Phosphoglycolate phosphatase is an enzyme that hydrolyses 2-phosphoglycolate, and the target here is a bacterial form with this sequence: MKYRAVIFDLDGTLLNTLEDLANCMNDVLDRSGFLPHRVEAYKYFVGDGMENLVRRALPEGKRHDEATVAECLAAMRWEYGNRWKERTRPYEGIPQLLDALVKRGIKIAVLSNKPDEFTRKMVAELLPHWTFDPVFGERPPVPRKPDPSGALEIANHLKIPAGDFLYLGDTNTDMQTAVAAHMQAIGVLWGFRGADELLASGAETLIETPMSLLKLLD

The binder is a nanobody, which starts from this sequence: EVQLVESGGGLVQPGGSLTLSCAASGSNFEEYRMAWYRQAPGKKRELVAEIIFTMSKKYMDSVKGRFTISRDNAKNSVYLQMNSLRAEDTAVYYCAASKLSWFGTSSEHWGQGTLVTVSS

In silico complex, binder last:
């Protein structure tokens, strides 16, 4: 058995958060007099923190208007804080994968660019049957992904060499994090980005379903 | 701790206008989402309008274009300008303040209400 631990991204990997994020942000845009986006566009806005989600959703001329950004971020905090689990659920196959990993004695952890307190709450409420050790969101001054610091901190915490990690993620940011941390970069095809982008960003393997990961553990 | 005092209610004819005011006491007013609710006799309390900071506003459908919410953070005040009033706008209007959080932590404060009566 070569691999001893798995790091998971949250949004687009463990949890299908897209509709809740999009619906909340579109309502924030509407309140401020801006046009909404199709839900699919949010696949390219999510992953680099809530402030960047807000900036990318705003019209080009407003993305650096700090007063507008602050107003929209406050509104998003209100909307998403009250609506974050309306449609958010684990992807099909994730519970079965987590059961299988735990049964095999493989450590599981979370690394997300979502605020740390929110990341921990979402995992506790939506994935309560499994113990992730640790669950890390964005925790200044630790640099967020694609900087490998958070991933390497997890490796140090578990006392497992980086080379013994699988890193599962659905975006270029995740693949870049895994490569920089010297972990196995596994691109998942059920999330936000497609095969070509994941491969170009350093994915060593692509998987179409969560349970397909188990084939890599042989 | 936030305390809220509404004013400006009264009797008005259909088609008329009225401005409600809500004065907030306490610090960090700008950290609160502010809202107006109303409750007619025998009806459920309903959200009329809400405002986050100065620009992010939401209105119930039946008041859009007629009511305007605004806030003055320097005066710790929120306002509801009500134009083109109709009989169905008759209700007790309540000011509410909710602290912003990522977890929806309820620290919700209510005023005692001010009566608006629209009748010919």
């Amino acid at each position: 058995m070569k691999y001893r631990a798995v790091i998971f991204d949250l949004d687009g990997t463990l949890l299908n958060t897209l509709e809740d994020l999009a619906n909340c942000m579109n309502d924030v845009l509407d309140r401020s007099g801006f046009l909404p986006h199709r839900v699919e566009a949010y696949k390219y806005f999510v992953g680099d923190g809530m402030e960047n989600l807000v900036r990318r959703a705003l019209p080009e001329g407003k993305r650096h208007d700090e007063a507008t950004v602050a107003e929209c971020l406050a509104a998003m905090r209100w909307e998403y804080g009250n609506r974050w689990k309306e449609r958010t659920r684990p992807y099909e196959g994730i519970p079965q994968l987590l059961d299988a990993l735990v049964k095999r004695g493989i450590k599981i952890a979370v690394l997300s660019n979502k605020p740390d307190e929110f990341t921990r709450k979402m995992v506790a409420e939506l994935l309560p049957h499994w113990t992730f050790d640790p669950v890390f969101g964005e925790r200044p001054p630790v640099p967020r992904k694609p900087d490998p610091s958070g991933a390497l901190e997890i490796a140090n915490h578990l006392k497992i060499p980086a080379g013994d990690f699988l890193y599962l993620g659905d975006t270029n940011t995740d693949m870049q994090t895994a490569v920089a941390a010297h972990m196995q970069a596994i691109g998942v095809l059920w999330g936000f980005r497609g095969a070509d982008e994941l491969l170009a960003s350093g994915a060593e393997t692509l998987i179409e379903t969560p349970m397909s990961l188990l084939k890599l553990l042989d | 701790e936030v305390q809220l005092v509404e004013s400006g209610g009264g009797l008005v004819q259909p088609g008329g206008s009225l401005t409600l005011s809500c004065a907030a006491s306490g610090s960090n007013f700008e950290e609160y989402r502010m809202a107006w609710y109303r409750q007619a006799p025998g009806k459920k309390r309903e959200l009329v309008a809400e405002i986050i900071f100065t620009m992010s506003k939401k209105y119930m459908d039946s008041v859009k274009g007629r009511f305007t919410i605004s806030r003055d953070n320097a005066k710790n005040s929120v306002y509801l300008q009500m134009n083109s009033l109709r009989a169905e706008d008759t209700a007790v209007y309540y000011c509410a303040a909710s602290k912003l959080s990522w977890f929806g932590t309820s620290s919700e404060h209510w005023g005692q209400g001010t009566l608006v009566t629209v009748s010919s």

The site is mostly helical. It centres on the target's stretch from Glu71 to Asn82, which includes Trp78, and extends to Arg31, Met50, Glu117, Phe118 and Lys121. At the outset, the nanobody's CDR2 loop lies against the target's Glu71 and Arg31, CDR3 reaches Met50 and Phe118, and all three CDRs meet Trp78. Numbering is sequential along each chain and follows no antibody scheme.

All structures and binding effects described here are computed, and none is measured. Each round alters the parent, meaning the best design so far.

## Round 1: position 98

Changing serine 98 to arginine in CDR3 lowers predicted affinity. The parent's serine rests against the target's Trp78, whereas the variant cannot be placed reliably on the target. A long, charged side chain probably lacks room beside the indole ring, and serine stays.

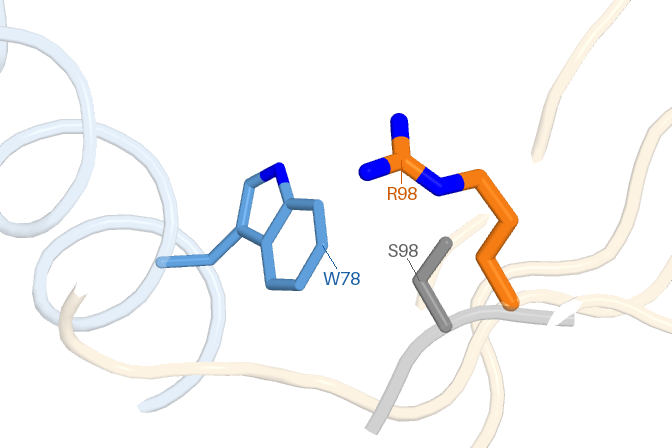
Serine 98 to arginine beside the target's Trp78, with the old side chain in gray, the new one in orange and the target in blue. Each close-up shows one of several predicted models, with close polar atoms joined by dashes; the discussion ignores those that don't recur across predictions.

## Round 2: position 53

With phenylalanine 53 changed to threonine in CDR2, predicted affinity holds about level. The ring lies against the target's Ala70, Glu71 and Ala74, while threonine touches only Glu71, to which it adds a hydrogen bond. The binder's Ile52 also loses contact with Ala74. The polar gain may offset the lost packing, and the parent is retained.

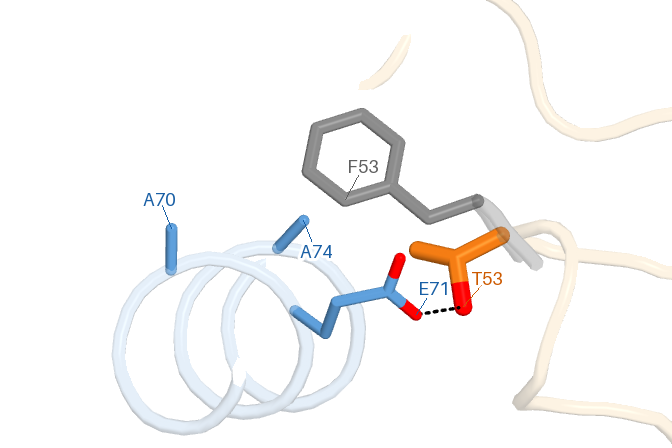
Phenylalanine 53 to threonine, with the target's Ala70, Glu71 and Ala74.

## Round 3: positions 52 and 103

Isoleucine 52 to alanine in CDR2 is paired with phenylalanine 103 to leucine in CDR3, and predicted affinity falls. In the parent, Ile52 covers the target's Ala74, Ala75 and Trp78, and Phe103 meets its Glu117, Phe118 and Lys121. The variant has no dependable binding mode and is dropped. Alanine may leave a hydrophobic gap, but this round alone cannot separate the changes.

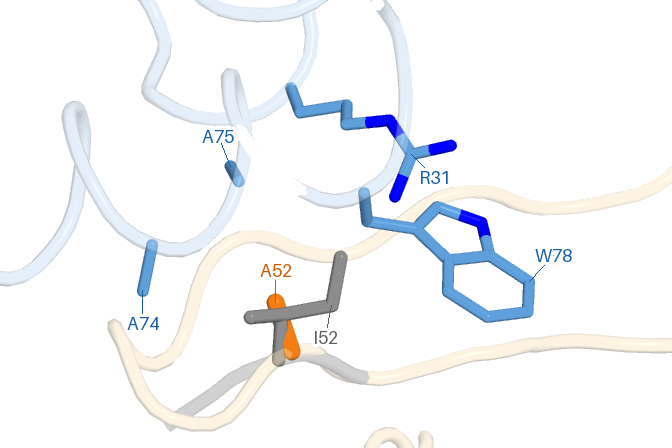
Isoleucine 52 to alanine, overlaid on the parent's pose, with the target's Arg31, Ala74, Ala75 and Trp78.

## Round 4: position 104

Glycine 104 to lysine in CDR3 leaves predicted affinity essentially unchanged. Glycine only grazes the target's Gly81 and Asn82, and lysine settles against Asn82. A flexible chain touching a polar residue at the edge of the site seems to add little, so the change is not kept.

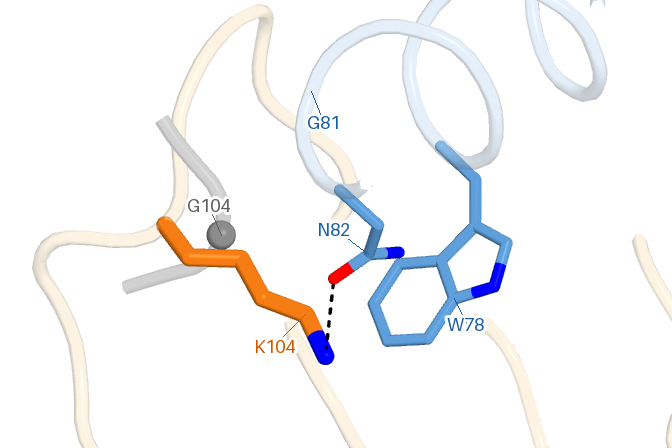
Glycine 104 to lysine, near the target's Trp78, Gly81 and Asn82.

## Round 5: position 100

Changing leucine 100 to isoleucine in CDR3 raises predicted affinity. Leucine contacts the target's Trp78, and isoleucine reaches Arg77 as well. Elsewhere, the binder's Thr105 gains hydrogen bonding to the target's Asn82 and its Ser56 meets the target's Arg31, although Phe103 parts from the target's Phe118. Branching closer to the backbone may seat the loop better along the helix. This variant becomes the parent.

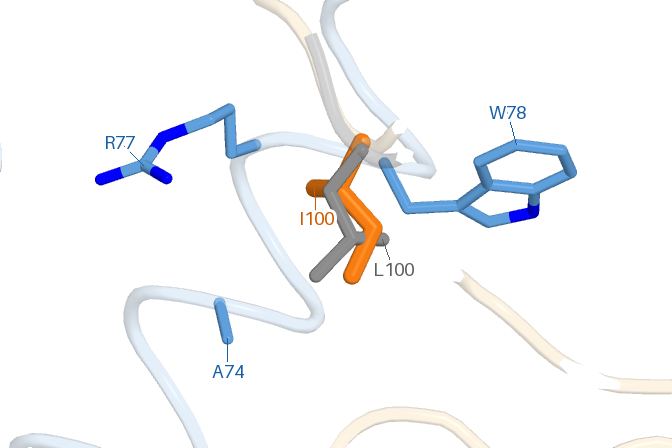
Leucine 100 to isoleucine, with the target's Ala74, Arg77 and Trp78.

## Round 6: positions 98 and 103

When serine 98 to histidine accompanies phenylalanine 103 to threonine, predicted affinity falls steeply. The original CDR3 residues touch the target at Trp78 and at Glu117 and Lys121, respectively, and no trustworthy complex emerges for the variant. Histidine may crowd Trp78, or threonine may offer too little nonpolar surface. Neither is carried forward.

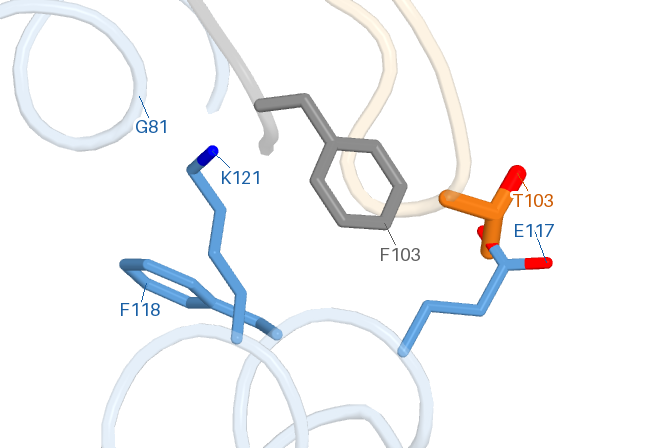
Phenylalanine 103 to threonine, overlaid on the parent's pose, with the target's Gly81, Glu117, Phe118 and Lys121.

## Round 7: position 102

Tryptophan 102 to phenylalanine in CDR3 brings a large fall in predicted affinity. The tryptophan nestles among the target's Met50, Met76, Arg77, Tyr80, Pro115 and Phe118, and without it the nanobody's placement becomes uncertain. This largely hydrophobic pocket appears to need the full indole, with aromatic character alone being insufficient. Tryptophan stays.

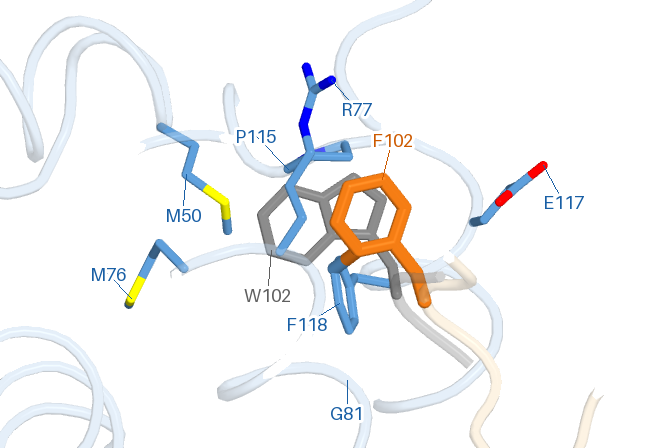
Tryptophan 102 to phenylalanine, among target residues including Met50, Met76, Arg77, Pro115 and Phe118.

## Round 8: position 103

Phenylalanine 103 to leucine is now made alone, and predicted affinity rises. Leucine preserves the packing against the target's Glu117 and Lys121 and adds a backbone hydrogen bond to Lys121, while the binder's Ser56 loses touch with the target's Arg31. The smaller side chain may let the backbone approach more closely. Leucine joins the parent. The result also points to alanine 52 as the likely liability in round 3, although that round had a different parent.

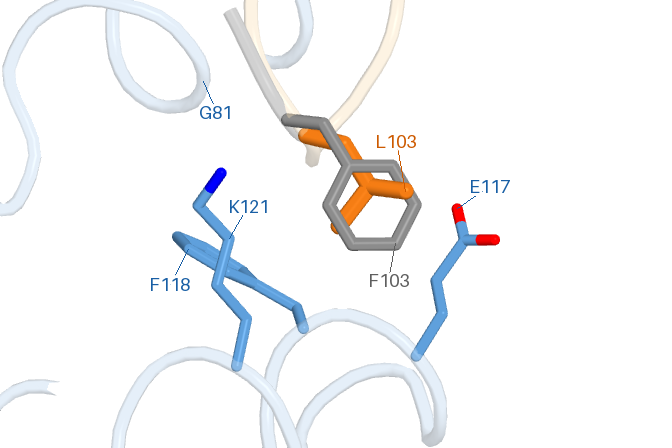
Phenylalanine 103 to leucine, with the target's Gly81, Glu117, Phe118 and Lys121.

## Round 9: positions 33 and 102

Combining arginine 33 to proline in CDR1 with tryptophan 102 to phenylalanine sends predicted affinity sharply down. Arg33 normally lies against the target's Trp78 while Trp102 fills its pocket, but the variant finds no credible placement and is discarded. Since phenylalanine 102 is already damaging alone, the proline's share is unknown.

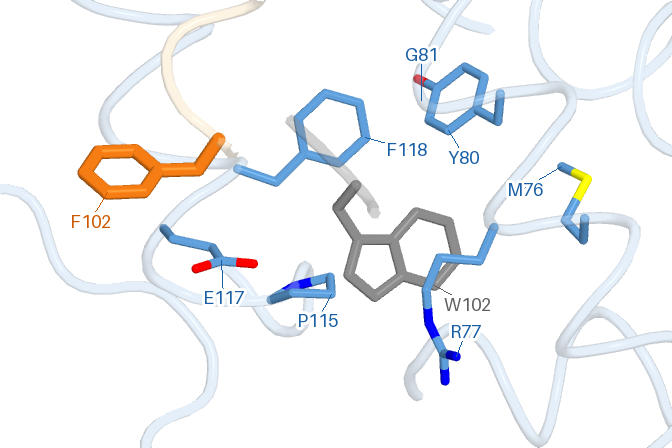
Tryptophan 102 to phenylalanine, overlaid on the parent's pose, with target residues including Met76, Arg77, Tyr80 and Phe118.

## Round 10: position 55

On changing methionine 55 to asparagine in CDR2, predicted affinity falls markedly. Methionine lies along the target's Glu71 and makes a backbone hydrogen bond to it, whereas the variant's contacts cannot be assigned with confidence. Asparagine could in principle keep a backbone bond, so the loss of nonpolar surface is the likelier cause. The parent stands.

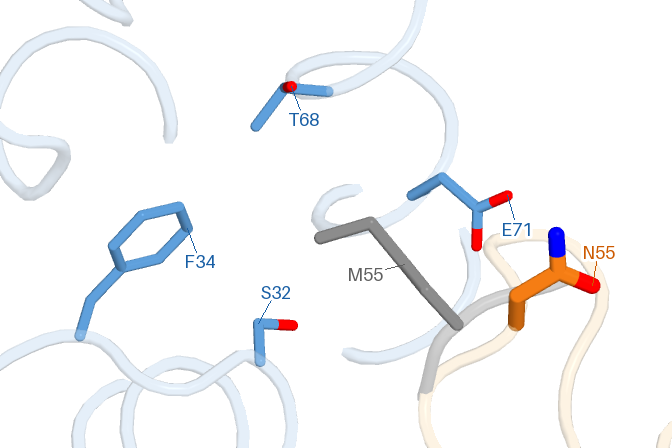
Methionine 55 to asparagine, overlaid on the parent's pose, with the target's Ser32, Phe34, Thr68 and Glu71.

## Round 11: position 103

Leucine 103 to isoleucine lowers predicted affinity. Both isomers touch the target's Glu117 and Lys121, but isoleucine lacks the backbone hydrogen bond to Lys121. Branching next to the main chain, apparently useful at position 100, may here hold the backbone away from its partner. Leucine is retained.

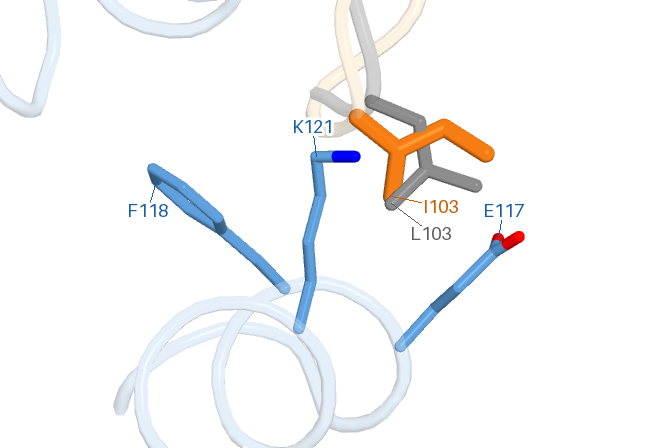
Leucine 103 to isoleucine, beside the target's Glu117, Phe118 and Lys121.

## Round 12: positions 98 and 99

Serine 98 to threonine and lysine 99 to leucine, both in CDR3, together produce a fall in predicted affinity. Residue 98 still rests on the target's Trp78, and residue 99 still only brushes it. The contacts do not explain the result, and both changes are set aside.

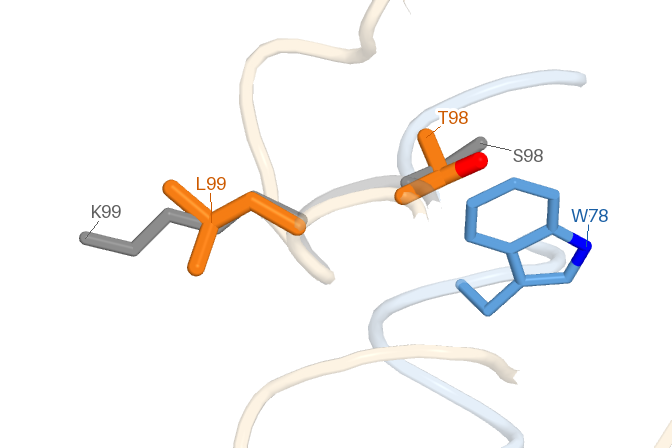
Serine 98 to threonine and lysine 99 to leucine, with the target's Trp78.

## Round 13: positions 57 and 100

Lysine 57 to tryptophan in CDR2 comes with isoleucine 100 to phenylalanine in CDR3, and predicted affinity falls a long way. Where lysine scarcely reaches the target's Arg31, tryptophan spreads over Val28, Arg31, Ala75 and Glu79, with a backbone hydrogen bond to Arg31 and a hydrogen bond to Glu79. Phenylalanine keeps the target's Trp78 but exchanges Arg77 for Gly81.

The binder's Glu50 also escapes the like charge of the target's Glu79, yet Trp102 loses the target's Leu73 and Met76. Either bulky newcomer might lever Trp102 partly out of its pocket, at a cost that the added contacts do not repay. The parent is unchanged.

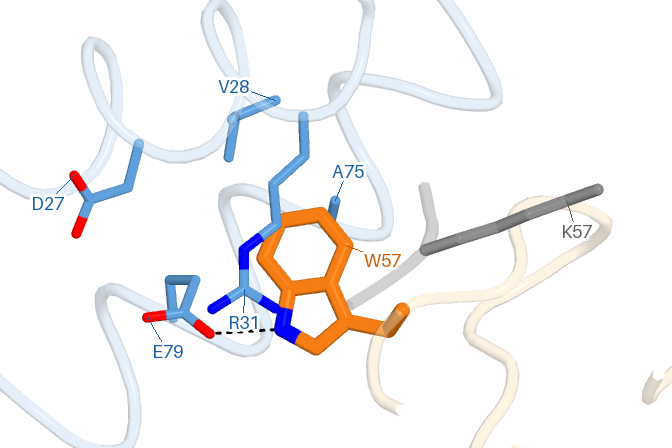
Lysine 57 to tryptophan, with the target's Asp27, Val28, Arg31, Ala75 and Glu79.

## Round 14: positions 33 and 101

With arginine 33 to proline in CDR1 and serine 101 to tyrosine in CDR3, predicted affinity drops heavily. In the parent, Arg33 contacts the target's Trp78, and Ser101 skims its Arg77 and Gly81. The variant yields no reliable complex and is dropped. Proline may remove packing and distort CDR1, or tyrosine may be too bulky, but neither is tested alone.

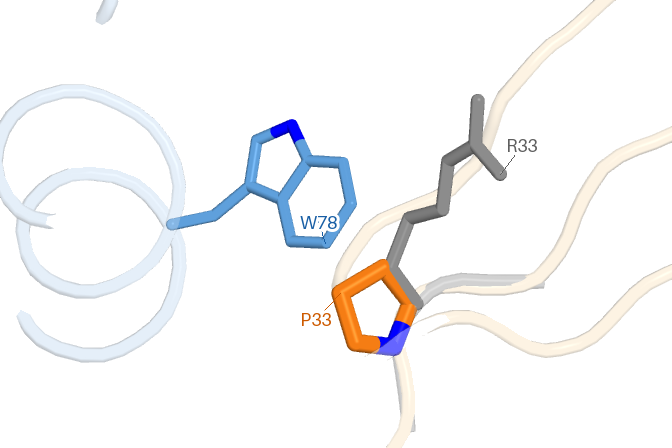
Arginine 33 to proline, overlaid on the parent's pose, beside the target's Trp78.

## Round 15: positions 53 and 55

Phenylalanine 53 to glycine and methionine 55 to isoleucine, both in CDR2, raise predicted affinity. Glycine gives up the ring's packing against the target's Glu71 and Ala74, remaining only marginally in touch with Glu71. Isoleucine keeps methionine's packing and backbone hydrogen bond at Glu71 and also reaches the target's Ser32.

The loop now engages the target's Arg31 more fully, through packing from the binder's Glu50, a hydrogen bond from Ser56 and a bond between main chains from Lys57. A main-chain hydrogen bond between the binder's Gly104 and the target's Gly81 is lost. CDR2 may be resettling against Arg31, though neither change can be credited separately. Both enter the parent.

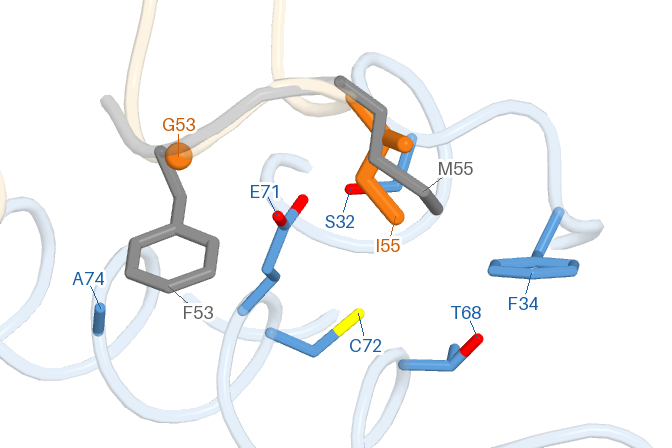
Methionine 55 to isoleucine and phenylalanine 53 to glycine, with target residues including Ser32, Glu71 and Ala74.

## Round 16: position 98

After serine 98 is changed to asparagine, predicted affinity stays much the same. Asparagine leans on the target's Trp78 just as serine does. The position seems to accept a compact polar alternative without benefiting from it, and serine remains.

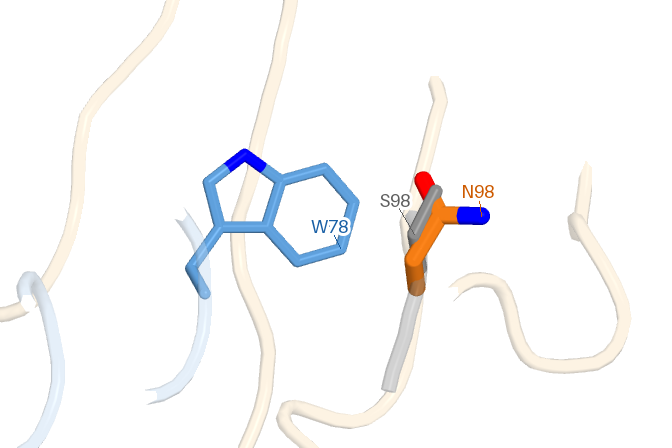
Serine 98 to asparagine, next to the target's Trp78.

## Round 17: position 101

Serine 101 to proline in CDR3 makes predicted affinity fall sharply. Serine has only glancing contact with the target's Arg77 and Gly81. Proline packs against its Trp78, but the binder's adjacent Trp102 loses the target's Leu73, Met76 and Tyr80. The constrained backbone probably misdirects the indole, and the change is rejected.

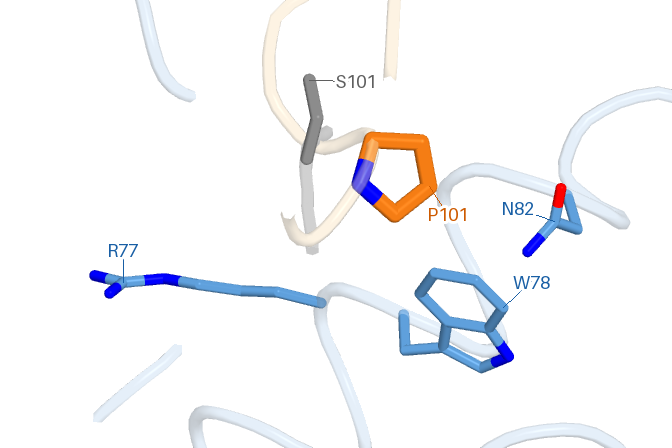
Serine 101 to proline, with the target's Arg77, Trp78 and Asn82.

## The resulting design and the preferences of the site

The best design overall comes from round 15, and its predicted affinity is far above that of the start, with a confidently modelled interface. It carries phenylalanine 53 to glycine, methionine 55 to isoleucine, leucine 100 to isoleucine and phenylalanine 103 to leucine.

Its sequence is: EVQLVESGGGLVQPGGSLTLSCAASGSNFEEYRMAWYRQAPGKKRELVAEIIGTISKKYMDSVKGRFTISRDNAKNSVYLQMNSLRAEDTAVYYCAASKISWLGTSSEHWGQGTLVTVSS

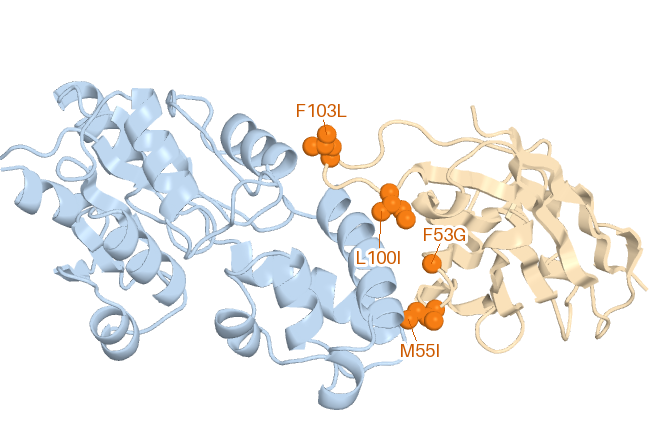
The whole final complex, with the target in pale blue, the binder in pale orange and the side chains that differ from the start as orange spheres.

The predictions favor, above all, a tryptophan at binder position 102, seated in the pocket around the target's Met50, Leu73, Met76, Tyr80 and Phe118. Nearby they prefer aliphatic residues of particular shape: isoleucine at 100 against the target's Arg77 and Trp78, and leucine at 103, with its backbone hydrogen bond to the target's Lys121. The binder's Arg33, Ile52 and a compact polar residue at 98, serine or asparagine, complete the enclosure of Trp78, while Thr105 bonds to the target's Asn82.

In CDR2, the favored arrangement pairs glycine at 53 with a nonpolar isoleucine at 55. Thr54 and Ile55 hold the target's Glu71, and the target's Arg31 receives a salt bridge from Glu50 and hydrogen bonds from Ser56 and Lys57.

The predictions disfavor phenylalanine at 102, proline at 101, arginine at 98, asparagine at 55 and isoleucine at 103. Alanine at 52, proline at 33 and large aromatics at 57 and 100 are suspect, though seen only in combinations. More generally, extra contacts do not appear worth having when they loosen the fit of the binder's Trp102.